# Nanobody variants against a bacterial HIT family protein

Target, a bacterial HIT family protein: MPSDCPFCSPEPGRVLRAAERALALRDAFPLSEGHTLVVPVRHAGSLFDLSEEERADVWALVAEVRNGLAGELEPDGFTIGVNDGEAAGQTVSHTHVHVIPRWSGDVPDPAGGIRHVIPGRARYWERG

Starting nanobody (VHH), numbered sequentially: EVQLVESGGGVVQPGGSLRLSCAASGFTFDNVPMSWVRQAPGKGPEWVSSISSLSSRILYADSVKGRFTISRDNSKNTLYLQMNSLRPEDTALYYCAKESFLTNEIDYSSQGTLVTVSS

Binding has not been measured, so every structure and outcome here is a computed prediction.

## F101L

What happens when leucine replaces Phe101 in the binder's CDR3 loop?

Prediction: Computed binding goes down sharply, and the starting design remains the baseline. Phe101 lies against target Leu16, Arg17, Glu64, Val65, Gly68 and Leu69, with backbone hydrogen bonds to Arg17 and Glu72. The leucine variant cannot be placed reliably, suggesting that this site between strand and helix needs the broad aromatic ring.

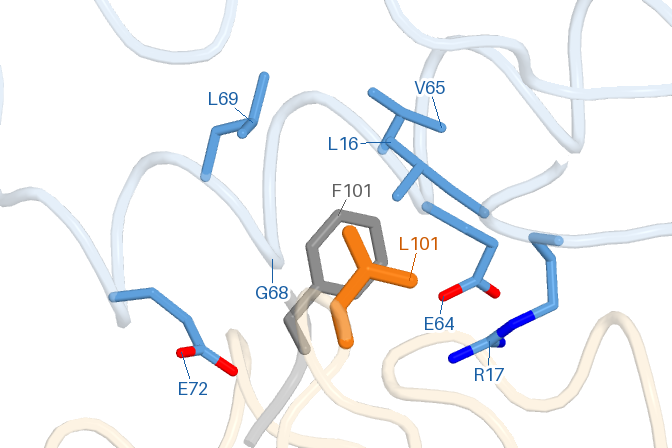
F101L, old side chain gray and new orange, with target residues in blue, including Leu16, Arg17, Val65 and Gly68. Here and below, any dashes link polar atoms that lie close in one sampled model; the text goes by what most predictions agree on, which may be fewer bonds.

## S56T/R57K

How does the binder fare with threonine for Ser56 and lysine for Arg57 in CDR2?

Prediction: It scores about level with the baseline, and neither mutation is kept. Thr56 preserves serine's hydrogen bonds and packing with target Glu64. Lys57 still hydrogen-bonds to the backbone of target Ala18, and avoids arginine's close approach to the positive target Arg17 without evident benefit.

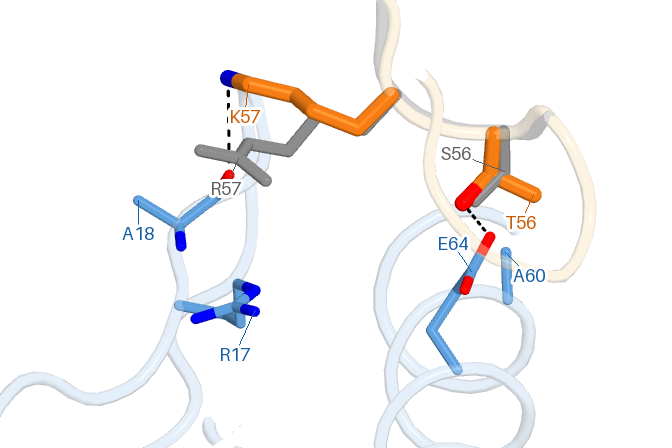
S56T/R57K with target Arg17, Ala18, Ala60 and Glu64.

## S100T/N104Y

What if CDR3 carries threonine instead of Ser100 and tyrosine instead of Asn104?

Prediction: The variant scores below the baseline. Binder Ser100 and Asn104 hydrogen-bond to target Glu72 and Arg17, respectively, and their replacement leaves the binding mode uncertain. Added bulk may disturb these bonds, but neither mutation can be blamed alone.

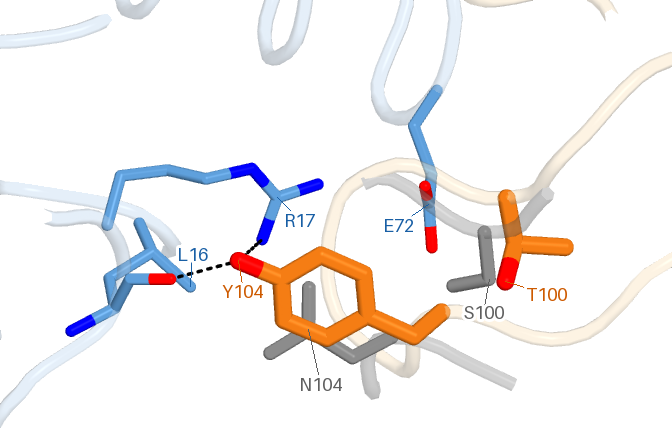
S100T/N104Y with target Leu16, Arg17 and Glu72.

## P33A/S52K

What comes of pairing alanine for CDR1's Pro33 with lysine for CDR2's Ser52?

Prediction: Computed binding goes down. In the baseline, Pro33 only grazes target Arg17, while Ser52 hydrogen-bonds to target Glu64. No dependable complex emerges for the variant. Lysine may be too long for serine's place, or losing proline may loosen the loop.

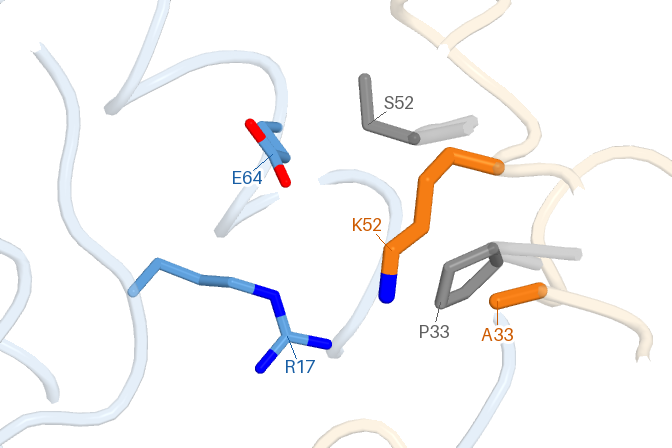
P33A/S52K with target Arg17 and Glu64.

## S53H

How does histidine compare with Ser53 in CDR2?

Prediction: Histidine scores below serine. Binder Ser53 hydrogen-bonds to target Glu64 through both backbone and side chain. The variant has no convincing placement, perhaps because a ring does not fit where the small hydroxyl sits.

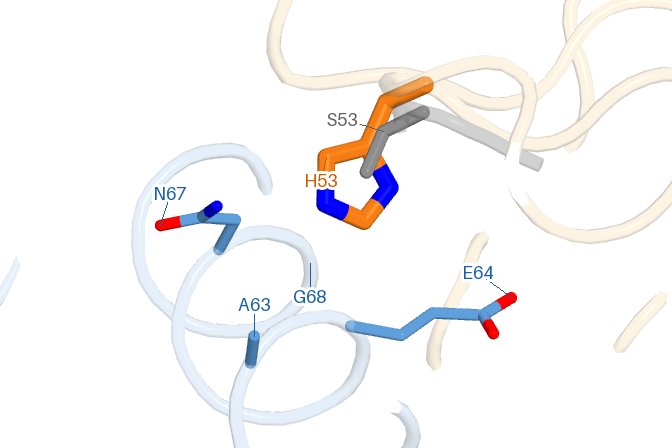
S53H with target Ala63, Glu64, Asn67 and Gly68.

## D30G/S100N

What follows when Asp30 in CDR1 becomes glycine and Ser100 in CDR3 becomes asparagine?

Prediction: Computed binding goes up greatly, and this variant becomes the baseline. Asp30 hardly reaches target Asn67, whereas Gly30 makes a backbone hydrogen bond to it. Asn100 keeps the hydrogen bond to target Glu72 and adds packing against it, as does binder Phe101. Glycine's flexibility and asparagine's longer reach may both help, but their shares cannot be separated.

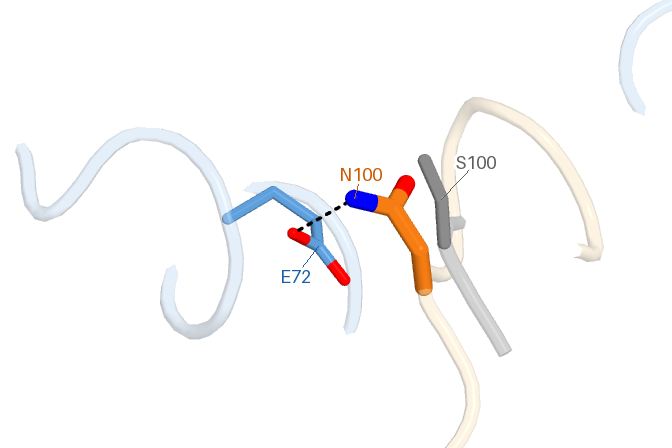
S100N with target Glu72.

## F101M

What does methionine do in place of the binder's Phe101?

Prediction: It scores far below the baseline. The ring nestles among target Leu16, Arg17, Glu64, Val65, Gly68 and Glu72, and methionine yields no trustworthy arrangement. As with leucine, hydrophobicity alone seems a poor substitute for a flat, rigid ring.

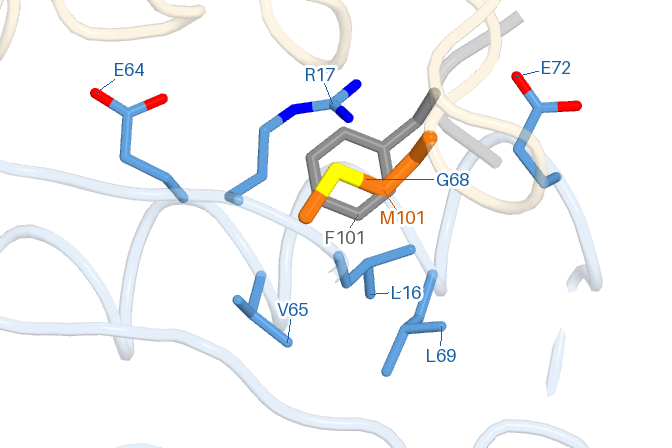
F101M with target residues including Leu16, Arg17, Val65, Gly68 and Glu72.

## N100S/N104I

What if CDR3's Asn100 returns to serine while Asn104 becomes isoleucine?

Prediction: Computed binding goes down steeply, and the variant's position on the target is unresolved. The pair removes Asn100, which packs and hydrogen-bonds with target Glu72, and Asn104, which hydrogen-bonds to target Arg17. Isoleucine's side chain cannot make that bond, though either mutation may contribute.

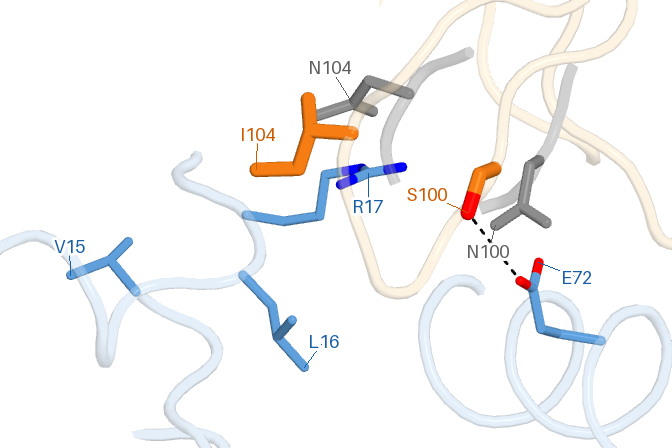
N100S/N104I with target Val15, Leu16, Arg17 and Glu72.

## S52D/N100T

How do aspartate for Ser52 and threonine for Asn100 affect the binder?

Prediction: Computed binding is essentially unchanged, so the baseline stands. Asp52 gains a salt bridge with target Arg17, but trades serine's hydrogen bond to target Glu64 for contact between like charges. Thr100 only brushes target Glu72, which gains a backbone hydrogen bond from binder Leu102 and is no longer close to the negative binder Asp107. Gains and losses plausibly cancel.

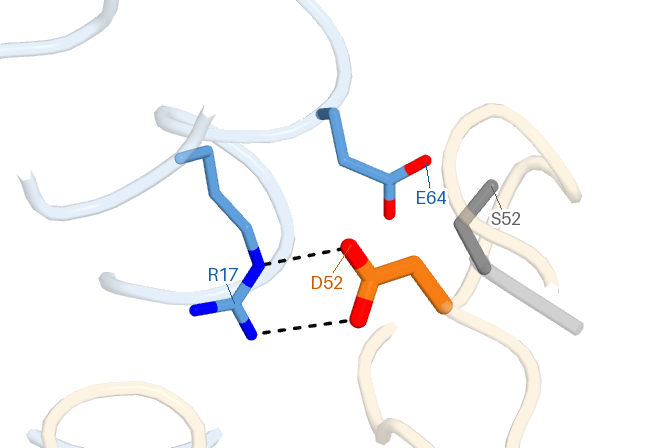
S52D with target Arg17 and Glu64.

## N31G

What is the effect of glycine in place of Asn31 in CDR1?

Prediction: This variant scores far below the baseline and has no reliable docking position. Binder Asn31 rests against Asn67 on the target helix. Glycine removes that side chain and, next to binder Gly30, may leave the loop too flexible.

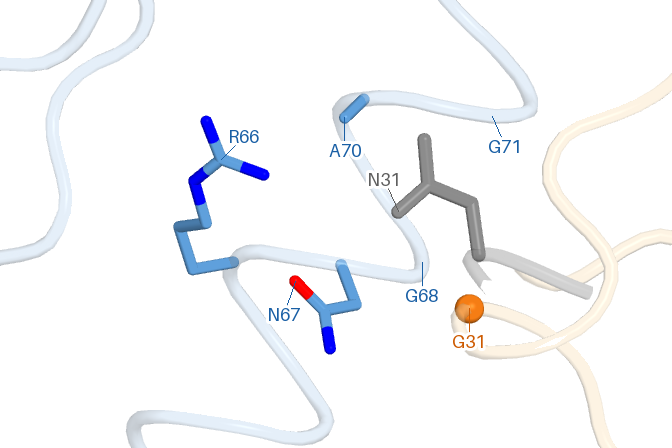
N31G with target Arg66, Asn67, Gly68, Ala70 and Gly71.

## V32A

What happens when Val32 in CDR1 is shortened to alanine?

Prediction: Computed binding goes up, and V32A joins the baseline. Neither residue touches the target consistently, but binder Lys98 now forms a salt bridge with target Glu72. The effect appears indirect, with the smaller side chain perhaps letting neighbouring loops settle differently.

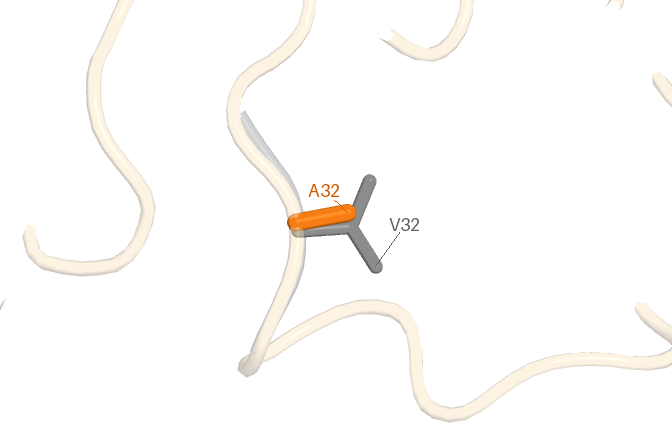
V32A, with no target residue near enough to draw.

## E99Y

How does tyrosine fare in place of Glu99 in CDR3?

Prediction: It scores below the baseline. Both residues make only glancing contact with target Glu72, so the contacts do not explain the drop.

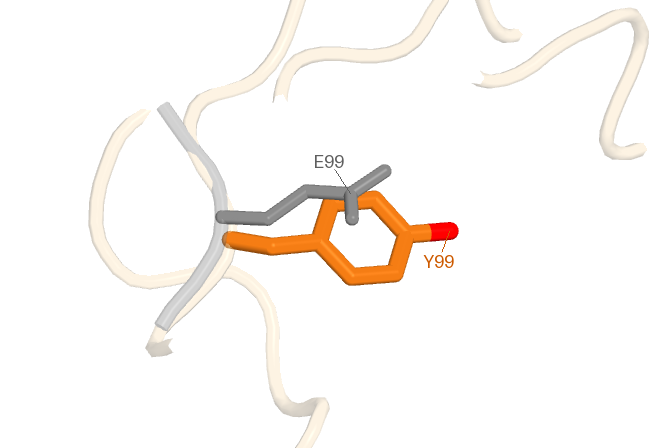
E99Y, with no target residue near enough to draw.

## K98R/N104Q

What results from arginine for Lys98, at the base of CDR3, and glutamine for Asn104?

Prediction: Computed binding goes down, although both mutations are conservative. Arg98 loses lysine's salt bridge with target Glu72. Gln104 lies against target Arg17 instead of hydrogen-bonding to it, and bonds to the backbone of target Leu16. Side-chain length may matter at either position.

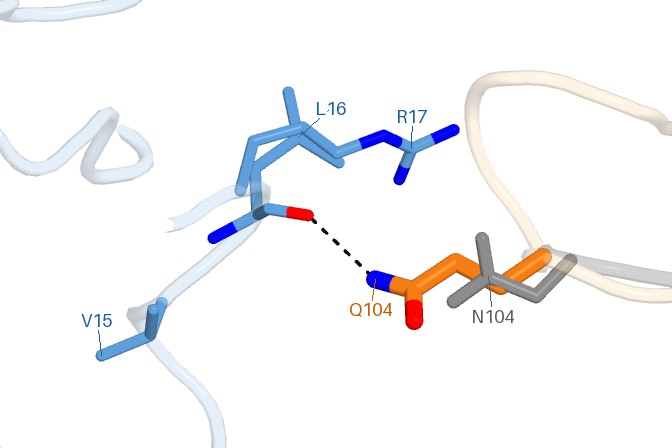
N104Q with target Val15, Leu16 and Arg17.

## R57L

What if leucine takes the place of Arg57 in CDR2?

Prediction: The variant scores above the baseline and replaces it. Arginine's hydrogen bond to the backbone of target Ala18 gives way to leucine packing against target Arg17 and Ala19. An uncharged, nonpolar side chain probably suits this spot beside a positive residue, consistent with the lack of gain in the Lys57 variant.

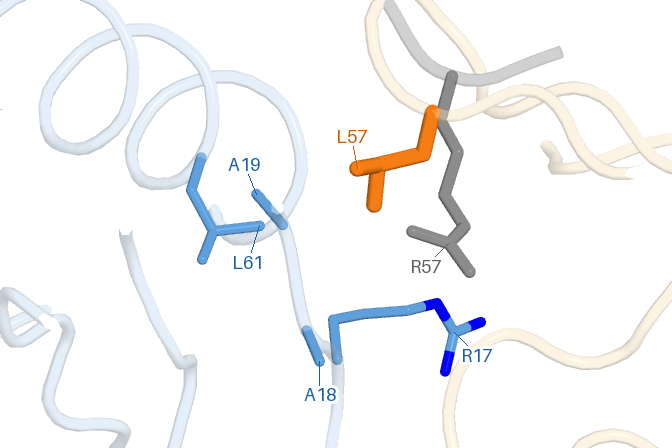
R57L with target Arg17, Ala18, Ala19 and Leu61.

## K98H/F101Q

How does the binder respond to histidine for Lys98 and glutamine for Phe101?

Prediction: Computed binding goes down heavily, with no credible bound structure. The pair removes both the lysine that pairs with target Glu72 and the ring lodged between the target's strand and helix. Earlier Phe101 variants suggest that losing the ring could suffice, but K98H is not tested alone.

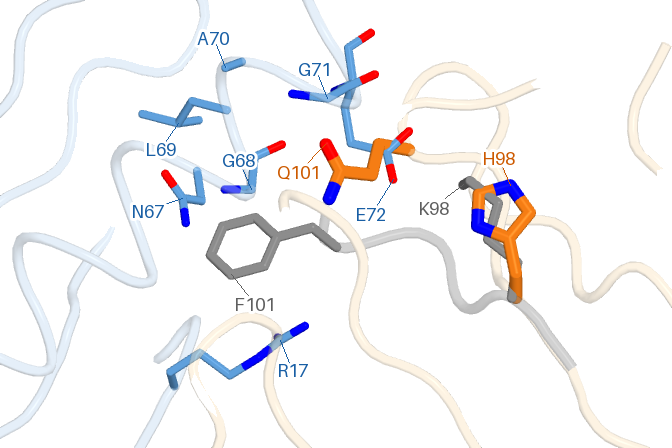
K98H/F101Q laid onto the earlier design's pose, with target Arg17 and Asn67 through Glu72.

## S53E/N100S

What do glutamate for Ser53 and serine for Asn100 do to the binder?

Prediction: Together they score below the baseline. Glu53 keeps the backbone hydrogen bond to target Glu64 and meets target Asn67 and Gly68, but puts a negative charge beside Glu64 where serine offers a bonding hydroxyl. Ser100 hydrogen-bonds to target Glu72 without asparagine's packing, and binder Lys98 loses its salt bridge. Either mutation could be responsible.

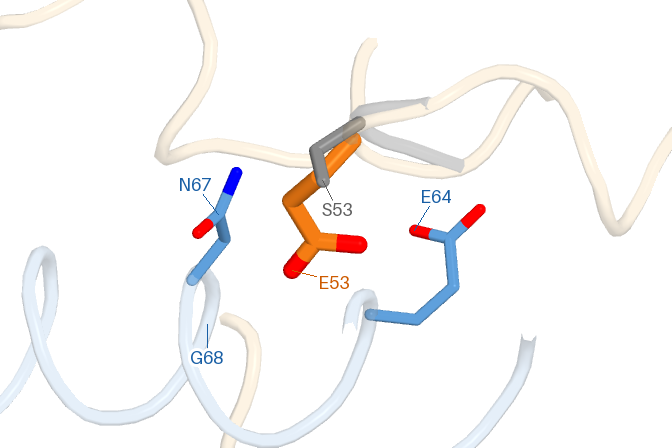
S53E with target Glu64, Asn67 and Gly68.

## D30G/V32A/R57L/S100N

The best design overall carries these four mutations, and its computed binding is far above that of the start.

Final sequence: EVQLVESGGGVVQPGGSLRLSCAASGFTFGNAPMSWVRQAPGKGPEWVSSISSLSSLILYADSVKGRFTISRDNSKNTLYLQMNSLRPEDTALYYCAKENFLTNEIDYSSQGTLVTVSS

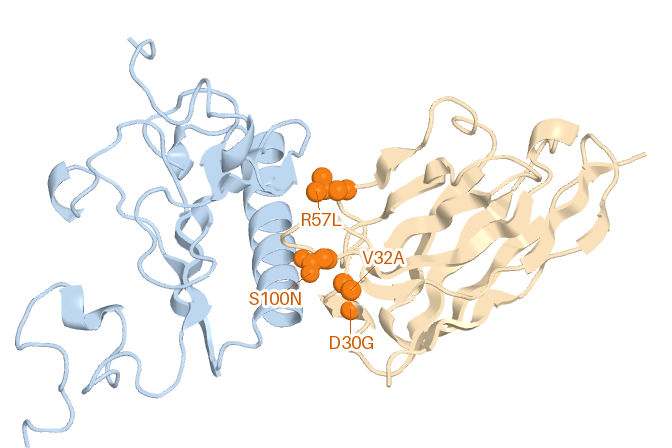
The whole final complex, target pale blue and binder pale orange, with side chains that differ from the start as orange spheres.

## What does this target want from a binder?

The predictions favor phenylalanine at binder position 101, set between the target's Leu16–Arg17 strand and its helix, with binder Leu102 alongside against target Leu16, Glu72 and Leu73. Polar contacts surround this core. Small hydroxyl side chains at binder positions 52, 53 and 56 hydrogen-bond to target Glu64, binder Lys98 and Asn100 engage target Glu72, and binder Asn104 bonds to target Arg17. They also favor nonpolar leucine at binder position 57, and a CDR1 that keeps Asn31 between the small Gly30 and Ala32.

On the binder, the predictions argue against replacing Phe101, even with leucine or methionine, removing the side chain at 31, enlarging 53 or putting tyrosine at 99. Every variant that alters Asn104 also scores lower, though always alongside a second mutation.